Student: How does a binder grip a mostly greasy helical surface with charged side chains and exposed backbone around its edges? That is the problem posed by this site on CtsR, a transcriptional regulator from Bacillota.

The target sequence is MWSLADEMENWIKELLGAAEEGVVELRRSELASRFSCVPSQVTYVLTTRFVPERGYRVESHRGAGGYIRIVKLPRTDCRARLASRVGNRLSEREALSLVADLCRAGLIDEAAGRYLALVLRDEALGLPAALAAEVRARMLFTLLANV

The starting minibinder is QRLREELSDEEREFAKAIFIRLSKTYFLALSGFRKQGRISYEEFERSMKSFFKIFRKFFDDEEVDAFRKALERLDEEESQ

Here is the predicted structure of the unmutated complex.
């Protein structure tokens, strides 16, 4: 069962998917009216669900009624932002979080993410933690270079 | 018209291709650790065994054998 926030998120994503340039302009009042919610709920969705880590940017503009511009970032921008989180060493927890973020950004599908994550686990790598972290970082850079 | 299951199959093949590239990255890292003395030969073999158990979840025996032979050739070349 979807929450109100989930419904609003999905609707905005559908609009972005249909937009040829990946840009949608809306008024906060239009969203609040459409979903019969308070403006603070709209702000919650925009600030938690449409963030650069997930492949979006929200621009707010003052004016009569105020409007927002939601932009779906190019895949290369998403890739670069995720790559900045990969250093020379990456823990299992950090790697699994990055794979999850790749899935949420649409760079890999959920099924692919689940089984790719299996090879990033300590039990698959079979190395002491410090060496596993080094290998995992190199593997994640390979993954990011190929999505 | 394309069906969702057809796109899903293509995405699965894409993921398998990436998995193969991740496996090569893993192997080269381990080979380097062994040559640098950071892991023993026993540790190298144990790690490779663990990794290939996971690999076999996604590939049939013929694919695994071909890949293993390719990695062995790569390791021999790096030893020259």
């Amino acid at each position: 069962m979807w929450s109100l926030a989930d419904e609003m998120e999905n609707w905005i994503k559908e609009l972005l998917g249909a937009a040829e340039e990946g840009v949608v302009e809306l008024r906060r009042s239009e969203l609040a009216s459409r979903f019969s919610c308070v403006p603070s709920q709209v702000t919650y969705v925009l600030t938690t669900r449409f963030v650069p880590e997930r492949g979006y940017r929200v621009e707010s503009h003052r004016g009569a009624g105020g409007y927002i511009r939601i932009v779906k970032l190019p895949r290369t921008d998403c890739r670069a932002r995720l790559a900045s989180r990969v250093g020379n060493r990456l823990s299992e927890r950090e790697a699994l979080s990055l794979v999850a973020d790749l899935c949420r950004a649409g760079l890999i599908d959920e099924a692919a993410g689940r089984y790719l994550a299996l090879v990033l686990r300590d039990e698959a790598l079979g190395l002491p933690a410090a060496l596993a972290a080094e290998v995992r970082a190199r593997m994640l850079f390979t993954l990011l270079a190929n999505v | 018209q394309r069906l969702r299951e057809e796109l899903s199959d293509e995405e699965r093949e894409f993921a398998k291709a990436i998995f193969i590239r991740l496996s090569k990255t893993y192997f080269l890292a381990l080979s380097g650790f062994r040559k640098q003395g950071r892991i023993s030969y026993e540790e190298f073999e144990r790690s490779m065994k663990s990794f290939f158990k996971i690999f076999r979840k996604f590939f049939d025996d013929e694919e695994v054998d071909a890949f293993r032979k390719a990695l062995e050739r790569l390791d021999e070349e790096e030893s020259q």

Tutor: It has to match shapes in the nonpolar middle and find partners for the polar rim. Every structure and outcome here is a model's prediction, untested by experiment. Each round edits the baseline, the best design so far. The residues we discuss above position 100 are the target's, and the rest are the binder's.

Student: Round one is R2P. Arg2, in the binder's first helix, has no steady contact with the target. Can this variant out-bind the baseline in the prediction?

Tutor: Yes, it can, and R2P is carried forward. Pro2 makes no steady contact either, but binder Leu7 now rests against target Tyr115. Proline often suits the start of a helix, so it may help indirectly by settling this segment.

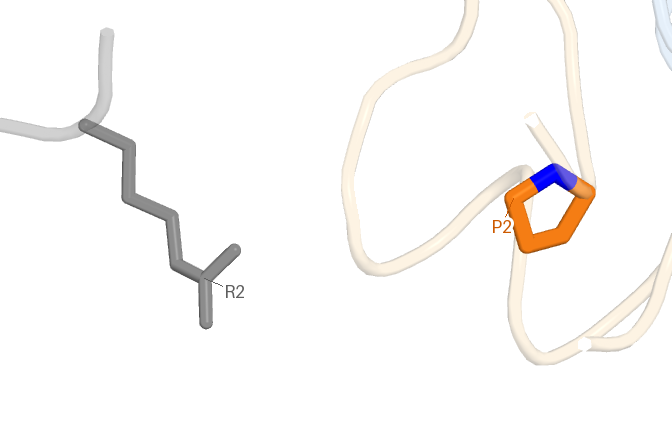
R2P, with the old binder laid onto the new pose and no target residue near enough to draw; close-ups show the old side chain in gray, the new in orange and target residues in blue. Dashes in these pictures mark polar contacts in a single prediction; some don't hold up in repeat predictions, and the text doesn't count them.

Student: Next is L22D. Leu22, in the second helix, sits against target Met139, Thr142 and Leu143. Does aspartate make this a better binder?

Tutor: No, a far worse one, as modelled. Asp22 keeps only Met139, and binder Leu7, Ile18 and Phe19 lose contacts too. Burying a carboxylate among nonpolar groups probably costs it water without supplying a partner.

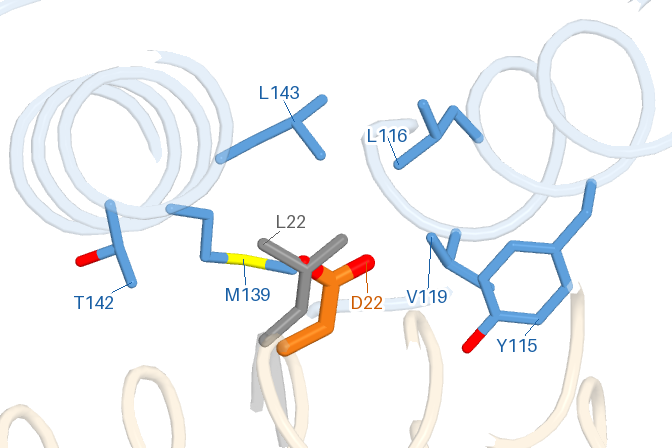
L22D, with target Met139, Thr142 and Leu143 among the residues drawn.

Student: Does L22Y, putting a ring against those same three residues, weaken binding?

Tutor: Yes, the predicted drop is large. Tyr22 touches Leu116, Met139 and Leu143 but not Thr142, while binder Leu7 loses Ala111 and Tyr115. The ring may be too bulky, shifting the binder. Leucine's size seems to matter as well as its greasiness.

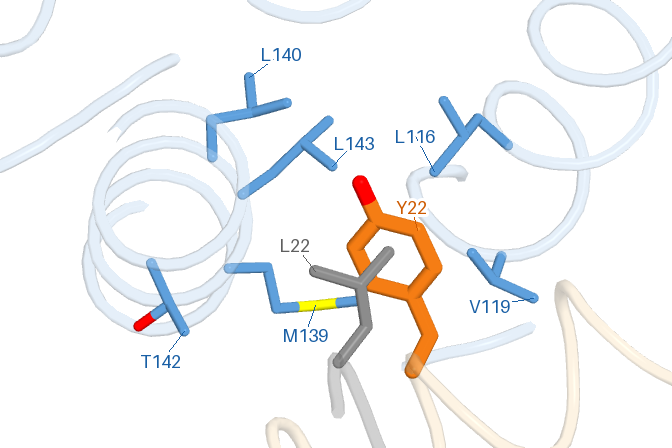
L22Y near target Leu116, Met139, Thr142 and Leu143.

Student: Now L22Y comes with S47V. Leu22 has those same neighbours, and Ser47, in the third helix, hydrogen-bonds to the backbone of target Gly126. What verdict would you give the pair?

Tutor: Unfavourable; computed binding goes down sharply. No reliable pose emerges, so there are no new contacts to read. Valine cannot make serine's bond, but L22Y is already very damaging alone, so valine's share is unclear.

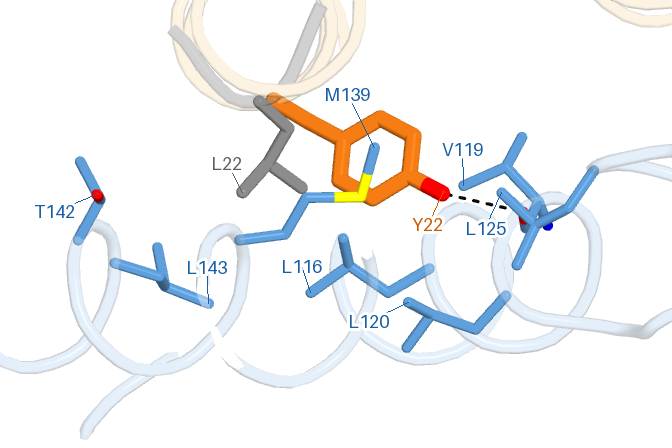
L22Y, with target Leu116, Met139, Thr142 and Leu143 among the residues drawn.

Student: Leu7, in a binder loop, leans on target Ala111 and Tyr115. Can the L7F variant out-bind the baseline?

Tutor: No, it falls short in the prediction. Phe7 finds no steady contact, and the backbone hydrogen bond between binder Phe51 and target Ala124 disappears. The rigid ring perhaps cannot settle where leucine does.

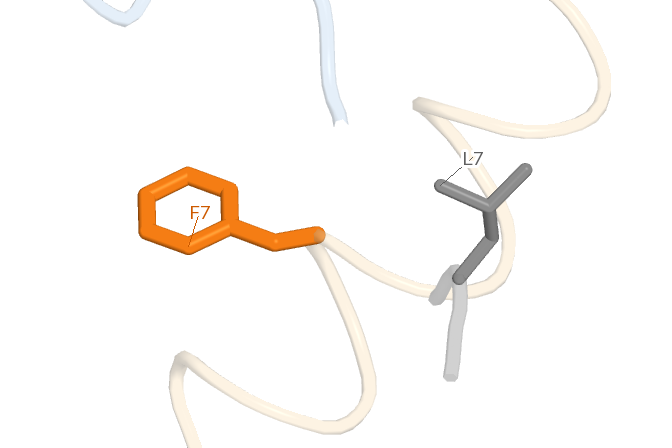
L7F, with the old binder laid onto the new pose and no target residue near enough to draw.

Student: Binder Phe14 lies against target Ile108. Does F14S make this a better binder?

Tutor: No, the model makes it a worse one. Ser14 only grazes Asp109, and the Ile108 contact is gone. A small polar side chain probably leaves that nonpolar patch uncovered.

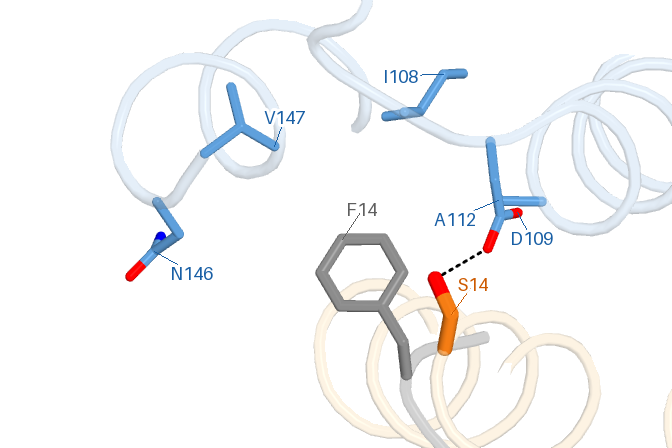
F14S near target Ile108, Asp109 and Ala112.

Student: This round pairs A29K with S47A. Ala29 touches target Val135, and Ser47 bonds to the Gly126 backbone. Do they weaken binding?

Tutor: Yes, they are predicted to. Lys29 lies against Arg138 instead, and Ala47 touches Gly126 and Leu127 without the bond. Binder Phe14 and Ile18 also lose contacts. Neighbouring positive charges or the missing bond could contribute, but this round cannot separate them.

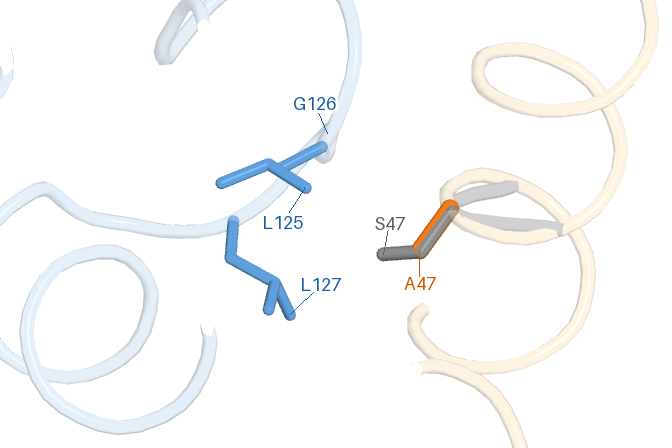
S47A beside target Leu125, Gly126 and Leu127.

Student: Binder Glu6 forms a salt bridge with target Arg114. What verdict would you give E6V?

Tutor: Unfavourable; expected binding goes down. Val6 meets Tyr115, but that apparently does not repay the lost charge pair. Valine is also a poorer helix former than glutamate.

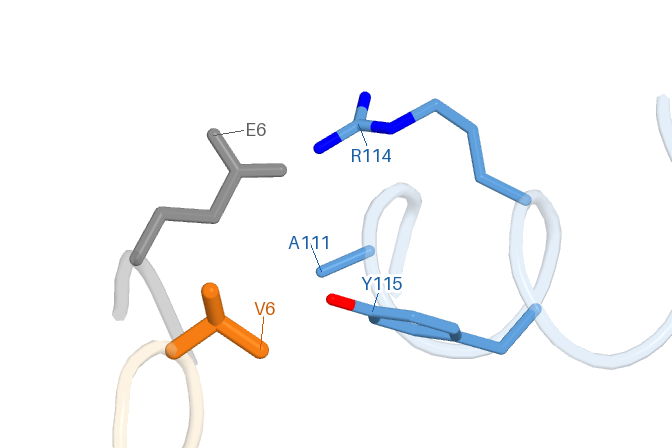
E6V near target Ala111, Arg114 and Tyr115.

Student: F14Y adds a hydroxyl to the ring that touches target Ile108. Can this variant out-bind the baseline?

Tutor: No, it is predicted to fall short. Tyr14 lies against Asp109 and Ala112 instead. Both serine and tyrosine give up Ile108, which suggests that this spot prefers a fully nonpolar ring.

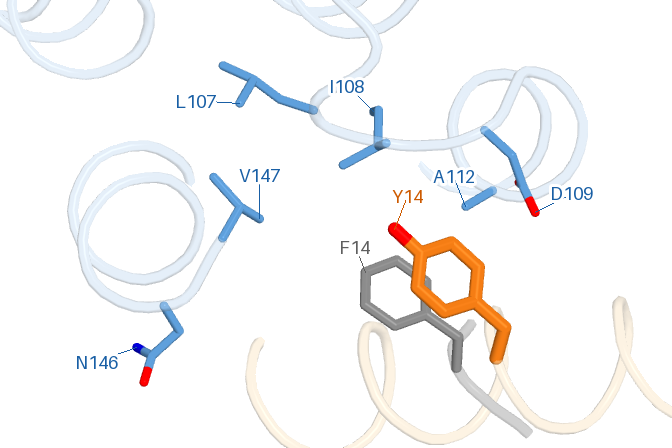
F14Y near target Ile108, Asp109 and Ala112.

Student: Now R21K with R38Q. Arg21 lies along target Asn146 and hydrogen-bonds to it, while Arg38, in a loop, forms a salt bridge with target Glu134. Does the pair make a better binder?

Tutor: No, it's about the same in the model, so the baseline stays. Lys21 touches Asn146 without the bond, Gln38 rests on Leu131, and binder Ile39 reaches Leu127. New packing may offset the lost polar links.

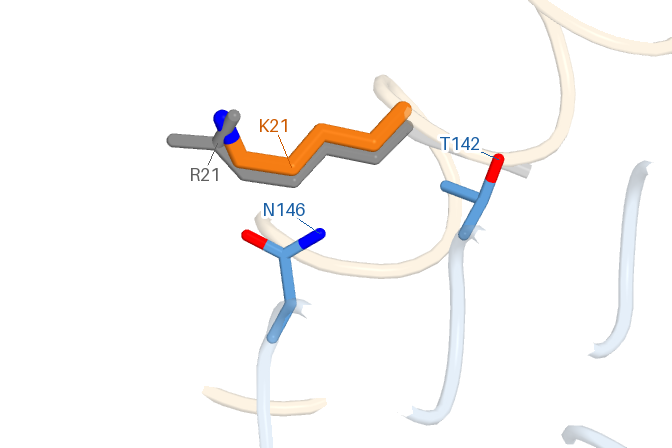
R21K beside target Thr142 and Asn146.

Student: Does R38Q alone, replacing that partner of Glu134, weaken binding?

Tutor: Yes, predicted binding falls. Gln38 and Ile39 make the same new contacts, but binder Leu7, Ile18 and Ala29 lose some. The salt bridge seems useful. Lys21 may compensate in the previous round, though its contacts don't explain how.

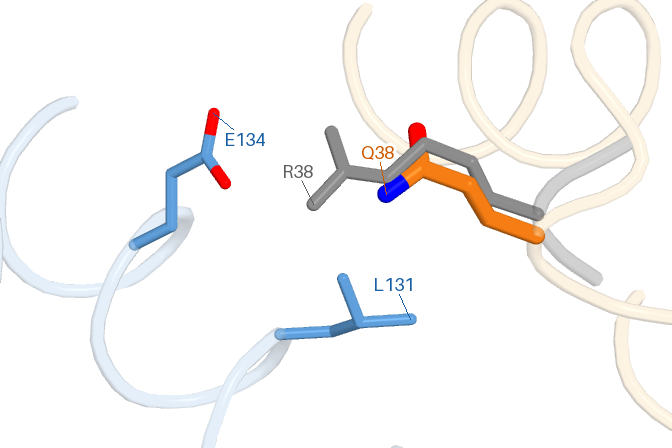
R38Q near target Leu131 and Glu134.

Student: Binder Thr25 nestles against target Arg138 and Met139 and hydrogen-bonds to Thr142. What is your verdict on T25A?

Tutor: Unfavourable; modelled binding goes down a long way. Ala25 touches Met139 and Thr142 but cannot make the bond, and binder Tyr26 loses its own bond to the Leu125 backbone. Threonine probably both fills this space and helps align the helix.

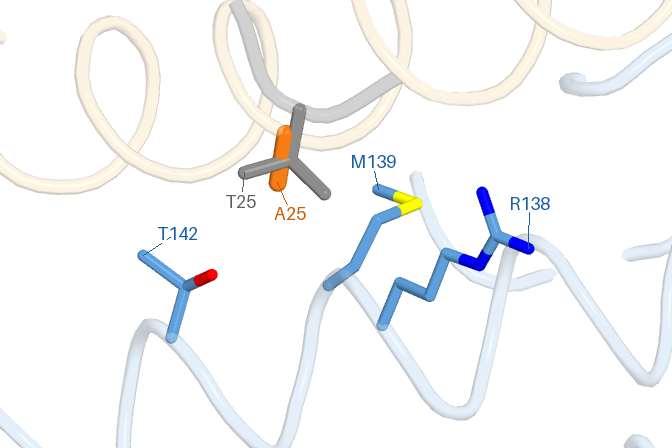
T25A beside target Arg138, Met139 and Thr142.

Student: Tyr26 makes that backbone bond and also presses against target Leu125 and Met139. Can the Y26E variant out-bind the baseline?

Tutor: No, it falls far short, and the prediction yields no trustworthy pose. Glutamate presumably fails on both counts: it brings charge to a greasy surface, and its carboxylate cannot donate a hydrogen bond as tyrosine's hydroxyl can.

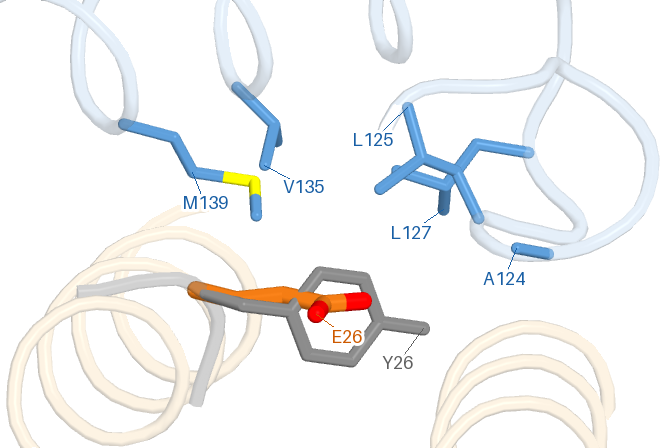
Y26E, with target Leu125, Val135 and Met139 among the residues drawn.

Student: Next come A15L and I54T. Ala15 just brushes target Ala112 and Leu116, while Ile54, in the third helix, contacts Leu118, Val119 and Ala124. Do they make a better binder?

Tutor: Yes, they are predicted to, and both join R2P in the baseline. Leu15 fits against Ala112, Tyr115 and Leu116, and Thr54 keeps isoleucine's neighbours. Binder Ile18 gains Leu143 and Ala29 gains Arg138, though Phe51 loses Val119. Leucine filling spare room is a plausible reason, but neither edit appears alone, so the credit stays with the pair.

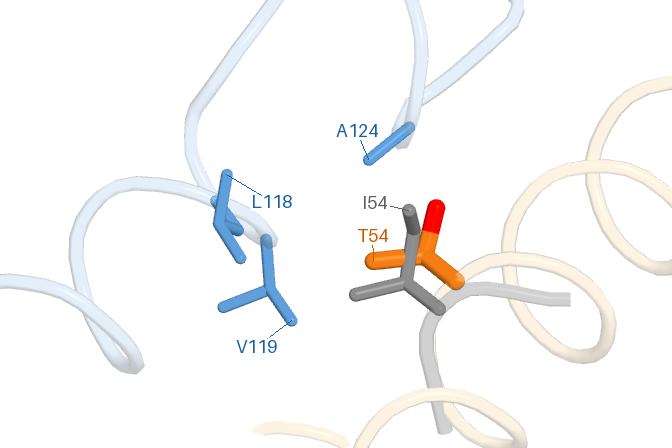
I54T beside target Leu118, Val119 and Ala124.

Student: Now F19M with S47A. Phe19 contacts target Tyr115, Leu116 and Val119, and Ser47 touches Leu127 besides bonding to Gly126. Do these edits weaken binding?

Tutor: No, computed binding looks about unchanged, and the baseline stays. Met19 keeps only Val119, and Ala47 only Leu127. The surrounding packing, now including Leu15, may make those losses tolerable.

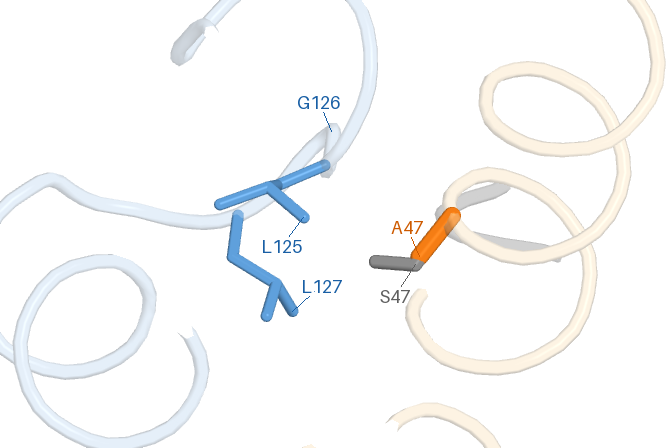
S47A with target Leu125, Gly126 and Leu127.

Student: A29K and S47A return on this baseline, where Ala29 touches target Val135 and Arg138, and Ser47 still meets Gly126 and Leu127. What is the verdict?

Tutor: Neutral; predicted binding is roughly flat, so neither is kept. Lys29 retains both neighbours, and Ala47 keeps Leu127 without the Gly126 bond. The same pair hurts the earlier baseline, so its cost seems to depend on the rest of the interface.

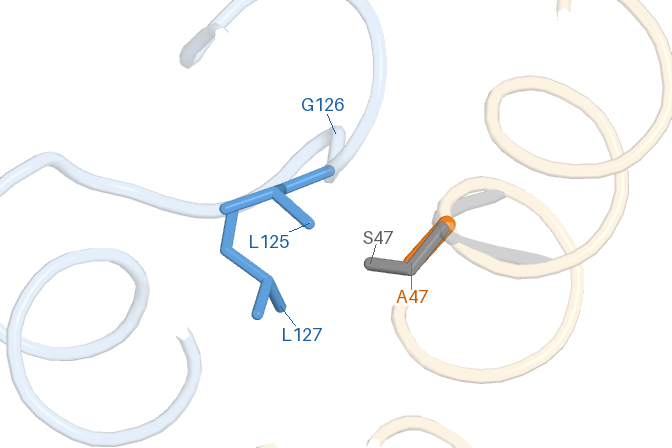
S47A next to target Leu125, Gly126 and Leu127.

Student: A29P changes that same alanine beside Val135 and Arg138. Can this variant out-bind the baseline?

Tutor: No, it falls far short in the model, with no dependable pose. Lysine can be accommodated here, so the backbone is the likelier problem than size. Proline lacks the amide hydrogen needed within a helix and may kink this one, unlike at position 2 near a helix's start.

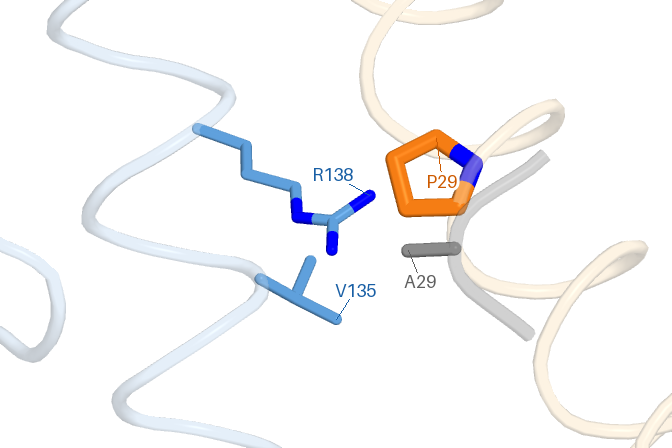
A29P with target Val135 and Arg138.

Student: Here are S47A and M48L. Ser47 has its Gly126 bond and Leu127 contact, while Met48 has no steady target contact. Does the pair make a better binder?

Tutor: No, it's predicted to be little different, and the baseline stands. Ala47 keeps Leu127, and Leu48 also stays off the target. Serine's bond looks dispensable on this baseline, though S47A always comes with another edit.

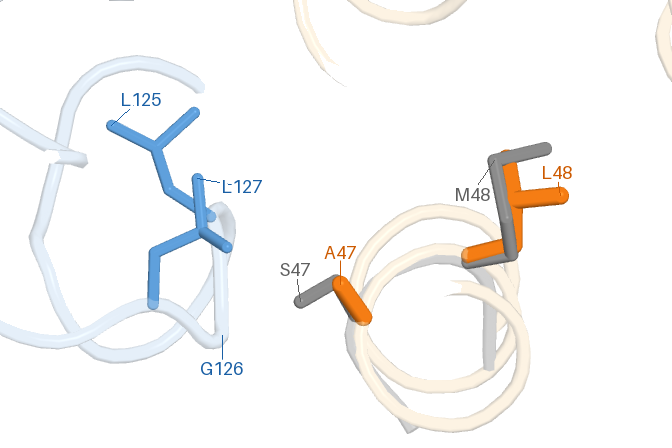
S47A and M48L, with target Leu125, Gly126 and Leu127.

Student: Which design is best overall?

Tutor: The one carrying R2P, A15L and I54T. It is predicted to bind better than the starting design, and its interface is modelled with confidence.

Its sequence is QPLREELSDEEREFLKAIFIRLSKTYFLALSGFRKQGRISYEEFERSMKSFFKTFRKFFDDEEVDAFRKALERLDEEESQ

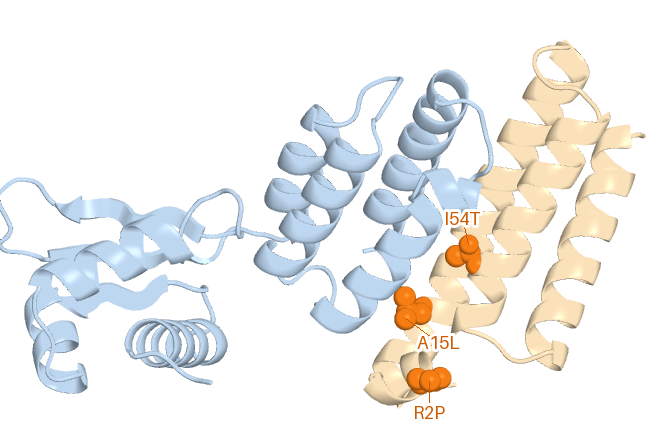
The whole final complex, with the target in pale blue, the binder in pale orange and the side chains that differ from the start as orange spheres.

Student: So what does this target want from a binder?

Tutor: The predictions favor a closely fitted nonpolar centre with well-placed hydrogen bonds, carried mainly by the binder's second helix. They favor leucine at 22 against target Met139 and Leu143, threonine at 25 bonding to Thr142, and tyrosine at 26 covering Leu125 and bonding to its backbone.

Around that centre, they favor Phe14 on target Ile108 and Leu7 on Ala111 and Tyr115. Leu15 against Ala112, Tyr115 and Leu116 is favored in company with Thr54, and proline suits position 2. At the rim, they favor Glu6 opposite Arg114 and, less clearly, Arg38 opposite Glu134. Positions 19, 21, 47 and 48 look more forgiving, though only paired edits support that.

They argue most strongly against acidic side chains at 22 or 26, a bulky ring at 22, trimming 25 to alanine, and proline within the helix at 29.